Side-chain choices in an antibody Fv against a ClpS core domain protein

The target was an adaptor protein ClpS core domain-containing protein from unclassified Acidobacteriota.

Target sequence: MAGTTLDTDIDRSAKDDLSKLYHVIILNDDDHTFEYVIEMLQAIFGLPYATALAHTVEADSTGSSIVFTTTLKEAEHKRDQIHAYGPDWRLPHSRGSVAALVERAK

Starting Fv, with VH and VL each numbered sequentially: VH: EVQLVQSGAEVKKPGSSVKVSCKASGGSFFYDPNSWVRQAPGQGLEWMGVIVLIVDYTNYAQKFQGRVTITADESTSTAYMELSSLRSEDTAVYYCARRVYDPLTGRNRIYWGQGTLVTVSS VL: NFMLTQPHSVSESPGKTVTISCTRSSGERIGYYVQWYQQRPGSAPTTVIYDASFRQSGVPDRFSGSIDSSSNSASLTISGLKTEDEADYYCQSKDRSTRIYVFGGGTKLTVL

Predicted structure:
Amino acid sequence: MAGTTLDTDIDRSAKDDLSKLYHVIILNDDDHTFEYVIEMLQAIFGLPYATALAHTVEADSTGSSIVFTTTLKEAEHKRDQIHAYGPDWRLPHSRGSVAALVERAK
Amino acid sequence: EVQLVQSGAEVKKPGSSVKVSCKASGGSFFYDPNSWVRQAPGQGLEWMGVIVLIVDYTNYAQKFQGRVTITADESTSTAYMELSSLRSEDTAVYYCARRVYDPLTGRNRIYWGQGTLVTVSS
Amino acid sequence: NFMLTQPHSVSESPGKTVTISCTRSSGERIGYYVQWYQQRPGSAPTTVIYDASFRQSGVPDRFSGSIDSSSNSASLTISGLKTEDEADYYCQSKDRSTRIYVFGGGTKLTVL
């Protein structure tokens, strides 16, 4: 189920998983190109280009960006997908993926 | 092609303020970081601050915190830098710069305005 | 904040190669957020290299940029020097923690 962080009409069994939401956050590291981050966000989250660009600009400018909000299990899965995306081949010394973390939404 | 055209030179008295404009053409003004850099006579480049409209973000060098205000107007594609409480050491050429991501090439480009001389003298 | 240290001046003959260094004083690794700007007397800066090694459109391929992680430095290399390359050159990087930008002190290139 790609691209739906805001199926937020949490009306169903919102007991544990659906009533508690978590942010997936990417961190700026200066070791990945804009093209890499945009491509990665589109591939993992199915984001429109303009949205992926906005997140990329935000992470570059402010240090981080909330790119997705969902249940804990899905958020952790998406974080793991980010970490599995690998280094930026455009930069010969890129050592790995963009760092990501999961935080509880308020 | 992106072009940055700045307002004309100004002569100011100590204690006053100056507001320099930078009109951009081309690119996606809303998404592009707009930076301000100054250069005192015979000196190097000194970063002052940046504005990024899409994320409602501004940041300033510590040296200018409290005296500089950077704003932008998306409808006119114009960025502004206002420096208050001017002193003689604020005499400099003030540049705007804009970092543009080009989706056709996958590359960034950094463009500079022509500069605005601000002279602060009694 | 950190500092970016450049030599004050470098000189070399036409046709030769020059390298201008930009060393980060402390803190985080210099990373790939490094720009190189050229400024001729009386003119605004123009961009030569962005993101460590990418040439801006229209810049000749005799200009190149690189990072040396072991010395925490960036370099601008100009091969086949021409008299028109005589200018001041500035590097720039970003402090990840404060998100401020820092320029090097500048290097005056003389082509003899």

All structures and effects on binding described here came from computation, and none was measured.

1. The first mutation was VL Y32V, in CDR-L1. The tyrosine lay against target D31, L91 and H93 and hydrogen-bonded to the H93 backbone, while its own backbone bonded to that of target D30. The predicted effect was to weaken binding severely, and the starting design remained the parent. The variant could not be placed reliably on the target. Valine was probably too short to cover the surface that the ring had spanned.

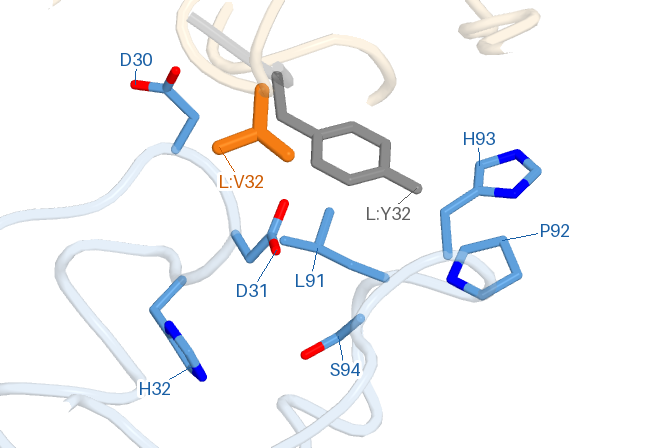
VL Y32V is shown with the old side chain in gray, the new one in orange and target residues, including D30, D31, L91 and H93, in blue. Throughout, dashed lines are the polar contacts of just the one model drawn; the text goes by what most predictions agree on, which may be fewer bonds.

2. VH Y31W enlarged a CDR-H1 ring that rested on the helical target residues L53 and A54. Set against the parent, the variant was computed to be an inferior binder, and tyrosine stayed. Tryptophan kept those contacts and also reached target A50, so the contacts alone did not explain the loss. Touching more of the target did not guarantee a better fit.

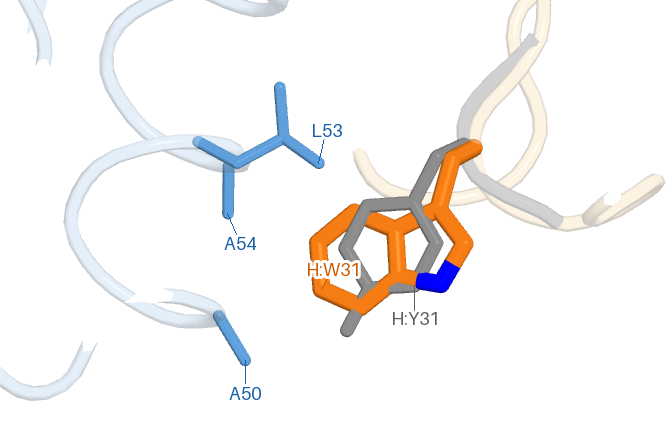
VH Y31W is shown beside target A50, L53 and A54.

3. VH V52L lengthened a CDR-H2 residue that only grazed target V57 and S61. Following this mutation, the Fv was predicted to bind far more weakly, and the parent was retained. No dependable model of the complex emerged. The site may have required the compact, beta-branched shape of valine to support the loop.

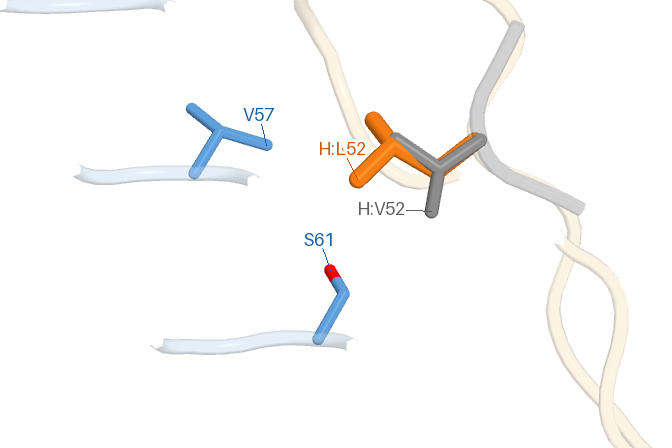
VH V52L is shown near target V57 and S61.

4. VH Y101F removed the hydroxyl from a CDR-H3 ring nestled against target F34, I38 and Y49. The mutation was roughly neutral for predicted binding and was not carried forward. Phenylalanine touched the same residues, although elsewhere VL K94 lost its salt bridge to target D30. The hydroxyl appeared to add little on this hydrophobic patch.

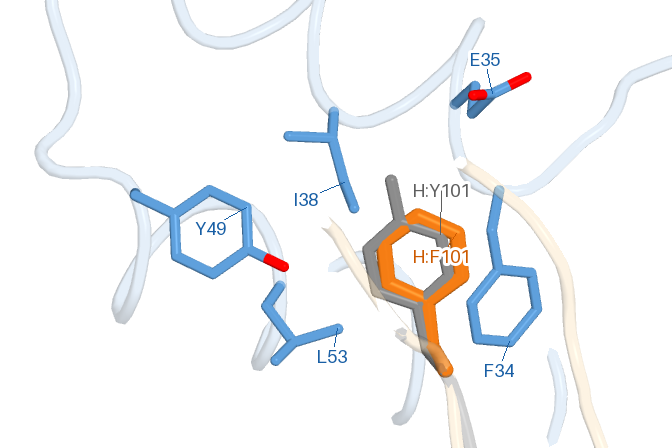
VH Y101F is shown among target residues including F34, I38 and Y49.

5. VH Y101Q exchanged the same ring, which met target F34, I38 and Y49, for a flexible amide side chain. It made modelled binding much weaker, so tyrosine remained. The bound arrangement was too uncertain to assign contacts. Together with step 4, this suggested that the patch depended on the broad nonpolar face of an aromatic ring.

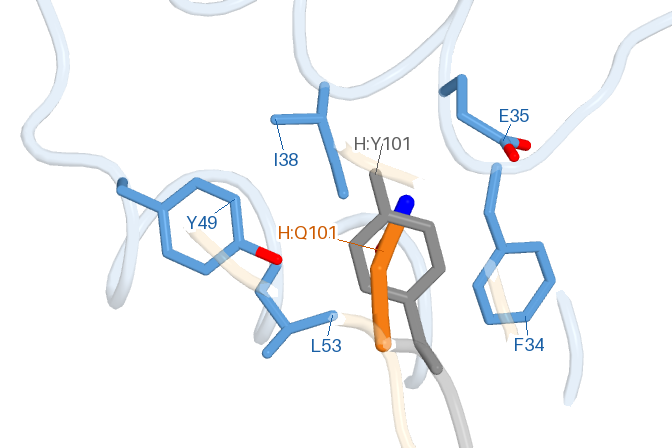
VH Y101Q is shown with target F34, E35, I38, Y49 and L53.

6. VH I54V trimmed one carbon from a CDR-H2 side chain that leaned on target A54. Its predicted effect was to strengthen binding, and the variant became the parent. Valine rested against target V57 in this model. The smaller branched group may have let the loop settle more comfortably against the helix while keeping the contact hydrophobic.

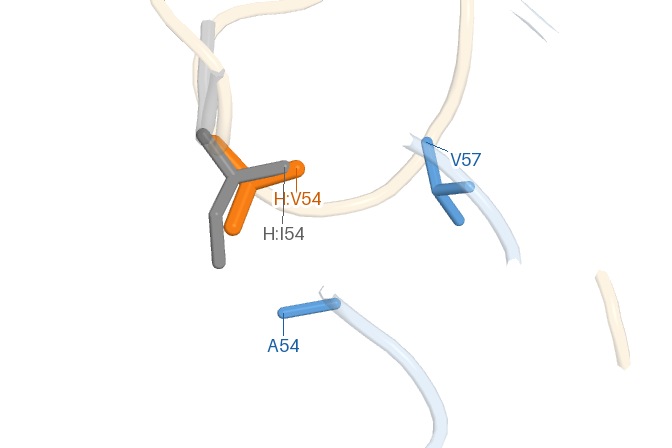
VH I54V is shown beside target A54 and V57.

7. VH V54M replaced that valine, in contact with target V57, with a longer, unbranched side chain. Compared with the new parent, its computed binding was far inferior, and valine was kept. Methionine touched both target A54 and V57, and VL R29 no longer lay close to the like-charged target R95. Neither change accounted for the loss, although the order of valine, isoleucine and methionine suggested a preference for compactness.

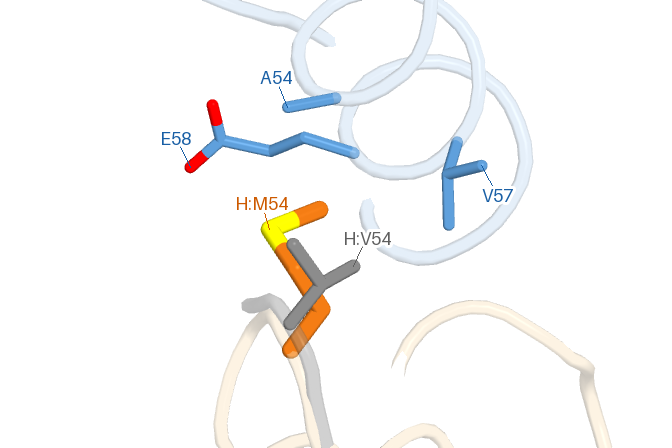
VH V54M is shown with target A54, V57 and E58.

8. VH Y57S removed a CDR-H2 ring that covered target S61 and T62 and hydrogen-bonded to the S61 backbone. After this step, the Fv was expected to bind much more weakly, and the parent stood. Its position on the target was left uncertain. Serine still offered a hydroxyl, but presumably lacked the reach and packing surface of tyrosine.

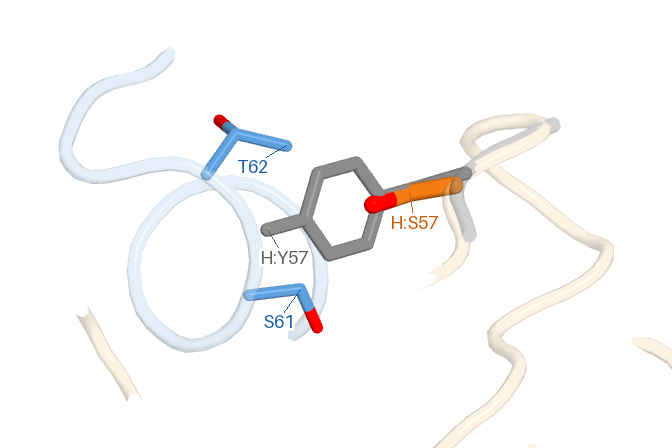
VH Y57S is shown next to target S61 and T62.

9. VH N108D put a negative charge on a CDR-H3 residue that just brushed target F34. It was unfavorable for predicted binding and was set aside. Aspartate made the same faint contact, and VL F54 gained one with target R90, so the contacts offered no clear cause. One possibility was the cost of partly removing water from a carboxylate beside a nonpolar ring.

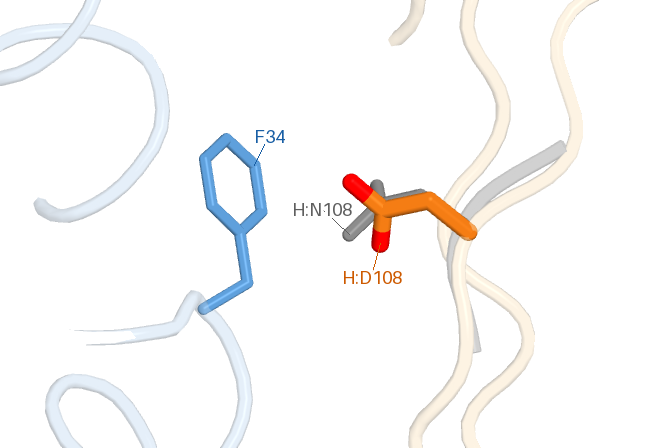
VH N108D is shown near target F34.

10. VH V55D introduced an acid into CDR-H2 where valine had pressed against target E58. It made computed binding far weaker, and valine stayed. No trustworthy complex was obtained. The likely reason was that a nonpolar contact had been traded for repulsion between neighboring carboxylates.

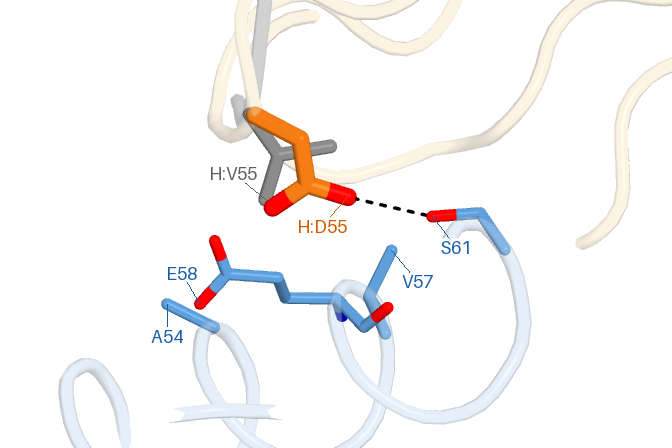
VH V55D is shown with target A54, V57, E58 and S61.

11. VL F54S took away a CDR-L2 ring that lay on the target loop residues T33 and L91. The modelled effect was to weaken binding, leaving the parent unchanged. Serine made no lasting contact with the target, probably because it was too small and polar to replace the ring's packing.

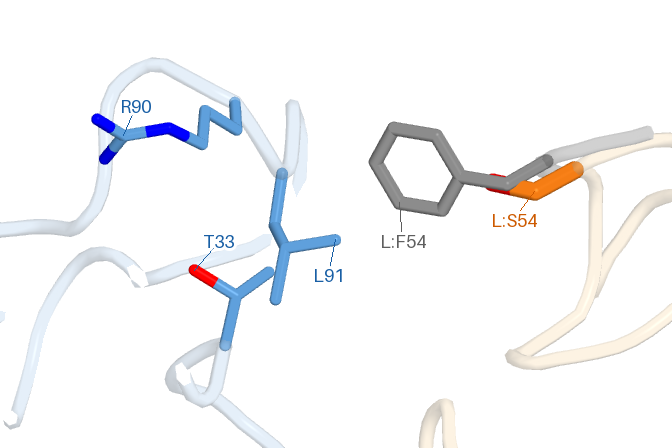
VL F54S is shown beside target T33, R90 and L91.

12. VL K94R changed the basic group at a polar site in CDR-L3. Lysine formed salt bridges with target D30 and D60 and hydrogen bonds to target N28 and the D60 backbone. Against the parent, the variant's predicted binding proved superior, and the mutation was carried forward with VH I54V. Arginine kept the same partners, while VH Y101 lost contact with target Y49. No new partner explained the gain, but the longer side chain and flat guanidinium group may have bridged the acids with better geometry.

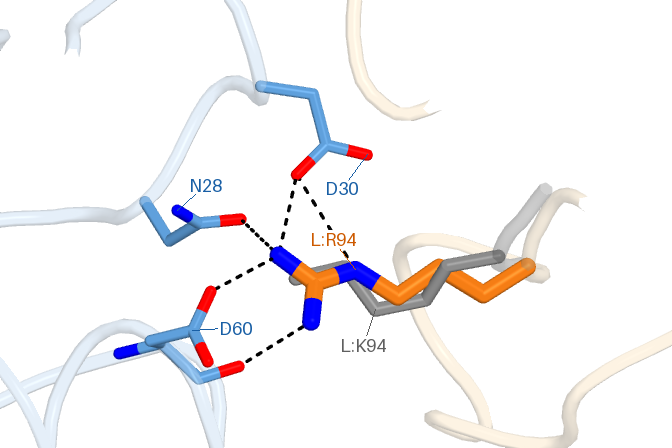
VL K94R is shown with target N28, D30 and D60.

13. VH F30R placed a charge at a CDR-H1 position that had no persistent contact with the target. Following the mutation, the Fv was predicted to bind about as strongly as before, and the parent was kept. Arginine did not engage the target either, which probably explained why so large a chemical change was tolerated.

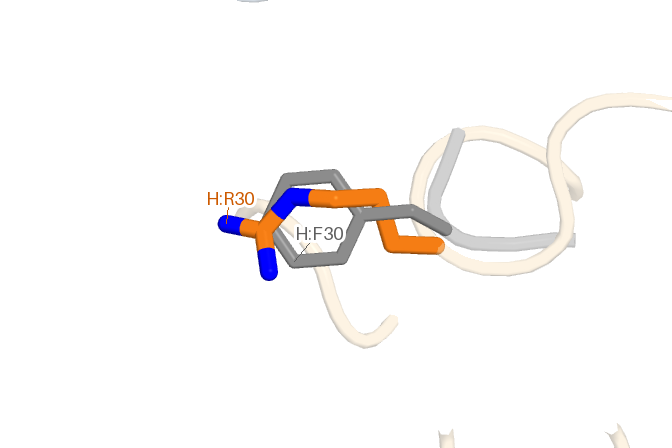
VH F30R is shown with no target residue close enough to be drawn.

14. VH V52G removed the CDR-H2 side chain that lightly touched target V57 and S61. This was highly unfavorable for computed binding, and valine again remained. Glycine had no stable contact, although VH Y101 regained target Y49 and VL F54 reached target R90. Since leucine had also fared badly, valine seemed to play a structural part, filling a space that neither a larger residue nor a smaller, more flexible one suited.

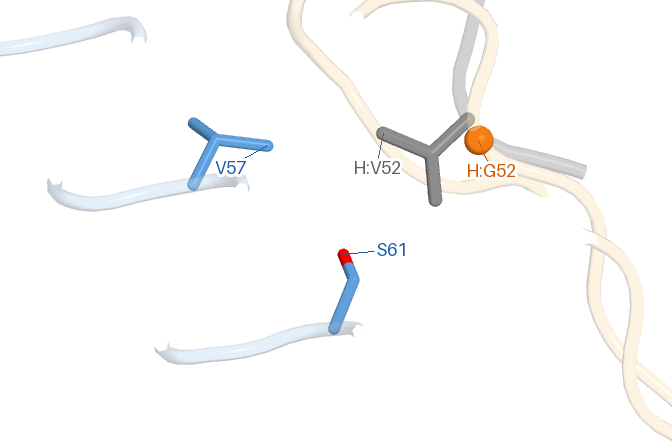
VH V52G is shown near target V57 and S61.

15. VH Y57L put an aliphatic side chain in place of the CDR-H2 tyrosine, which in this parent lay against target S61 and T62. It made predicted binding weaker and was not adopted. Leucine preserved those contacts, and VL R96 gained a hydrogen bond to the target D29 backbone, so the loss was not evident from the contacts. Read with step 8, the result suggested that the shape or reach of tyrosine mattered beyond hydrophobic bulk.

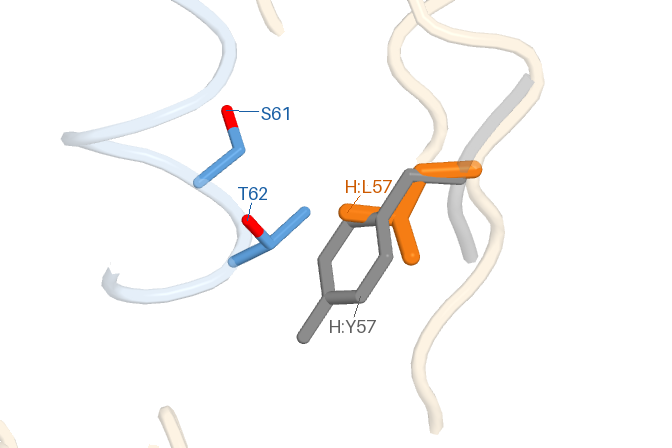
VH Y57L is shown beside target S61 and T62.

16. VL Y33S shrank a CDR-L1 residue that had rested against target D30. Its computed effect was to strengthen binding, and this variant became the parent. Serine made a backbone hydrogen bond to target D30, and VH Y101 recovered its contact with target Y49. Meanwhile, VL Y32 lost its backbone-to-backbone bond with target D30 and its packing against target D31. Removing the ring may have let the loop rearrange and offer the aspartate a more suitable polar partner.

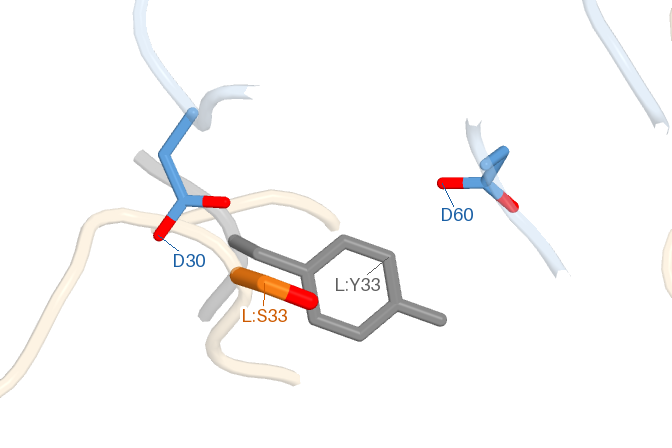
VL Y33S is shown with target D30 and D60.

17. VL R99K altered a CDR-L3 arginine that hydrogen-bonded to target N28 and the D60 backbone and lay along target T62 and G63. Relative to the parent, modelled binding was greatly inferior, and arginine was retained. Lysine only skimmed target N28, D30, D60, S61 and G63. The hydrogen bonds from VL S33 to target D30 and from VL R94 to target N28 also disappeared. Positive charge alone seemed insufficient, and the guanidinium group probably helped organize the surrounding polar network.

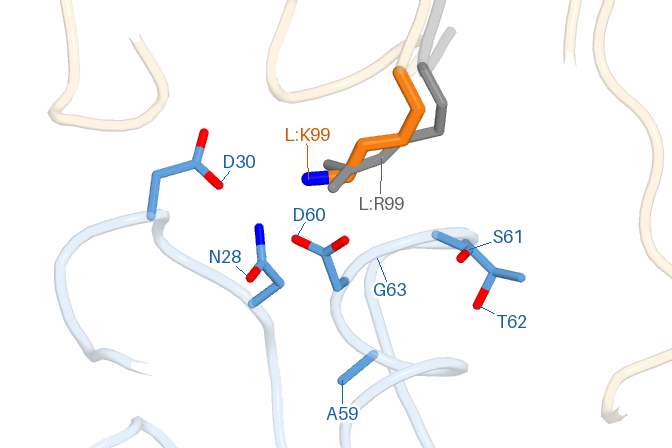
VL R99K is shown among target residues including N28, D30, D60, T62 and G63.

The best design was the variant from step 16, carrying VH I54V + VL K94R + VL Y33S. It was predicted to bind far better than the starting Fv, and its interface was modelled with confidence.

Final sequence: VH: EVQLVQSGAEVKKPGSSVKVSCKASGGSFFYDPNSWVRQAPGQGLEWMGVIVLVVDYTNYAQKFQGRVTITADESTSTAYMELSSLRSEDTAVYYCARRVYDPLTGRNRIYWGQGTLVTVSS VL: NFMLTQPHSVSESPGKTVTISCTRSSGERIGYSVQWYQQRPGSAPTTVIYDASFRQSGVPDRFSGSIDSSSNSASLTISGLKTEDEADYYCQSRDRSTRIYVFGGGTKLTVL

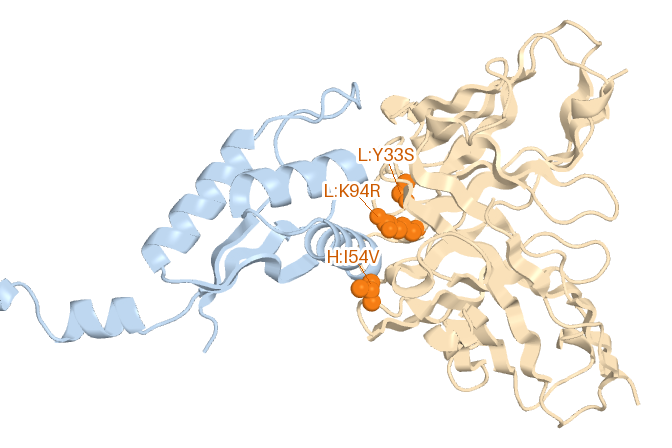
The whole final complex is shown with the target in pale blue, the Fv in pale orange and the side chains changed by VH I54V + VL K94R + VL Y33S as orange spheres.

Against the target's helices, the predictions favored closely fitted nonpolar and aromatic side chains. VH 101 needed a ring, tyrosine or phenylalanine, on target F34, I38 and Y49, with VH P103 also touching Y49. Tyrosine was preferred at VH 31, against target L53 and A54, and at VH 57, against target S61 and T62. Valine was the best residue tried at VH 52, 54 and 55, even though VH V52 scarcely met the target.

Around target N28, D30 and D60, the predictions favored a polar network, with arginines at VL 94 and 99 and a small serine at VL 33. Aromatic residues were preferred at VL 32, beside target H93, and at VL 54, beside target T33 and L91. The changes to avoid were replacing these VH and VL rings with nonaromatic groups, enlarging VH 31, 52 or 54, reducing VH 52 to glycine, placing an acid at VH 55 or 108, and using lysine at VL 94 or 99.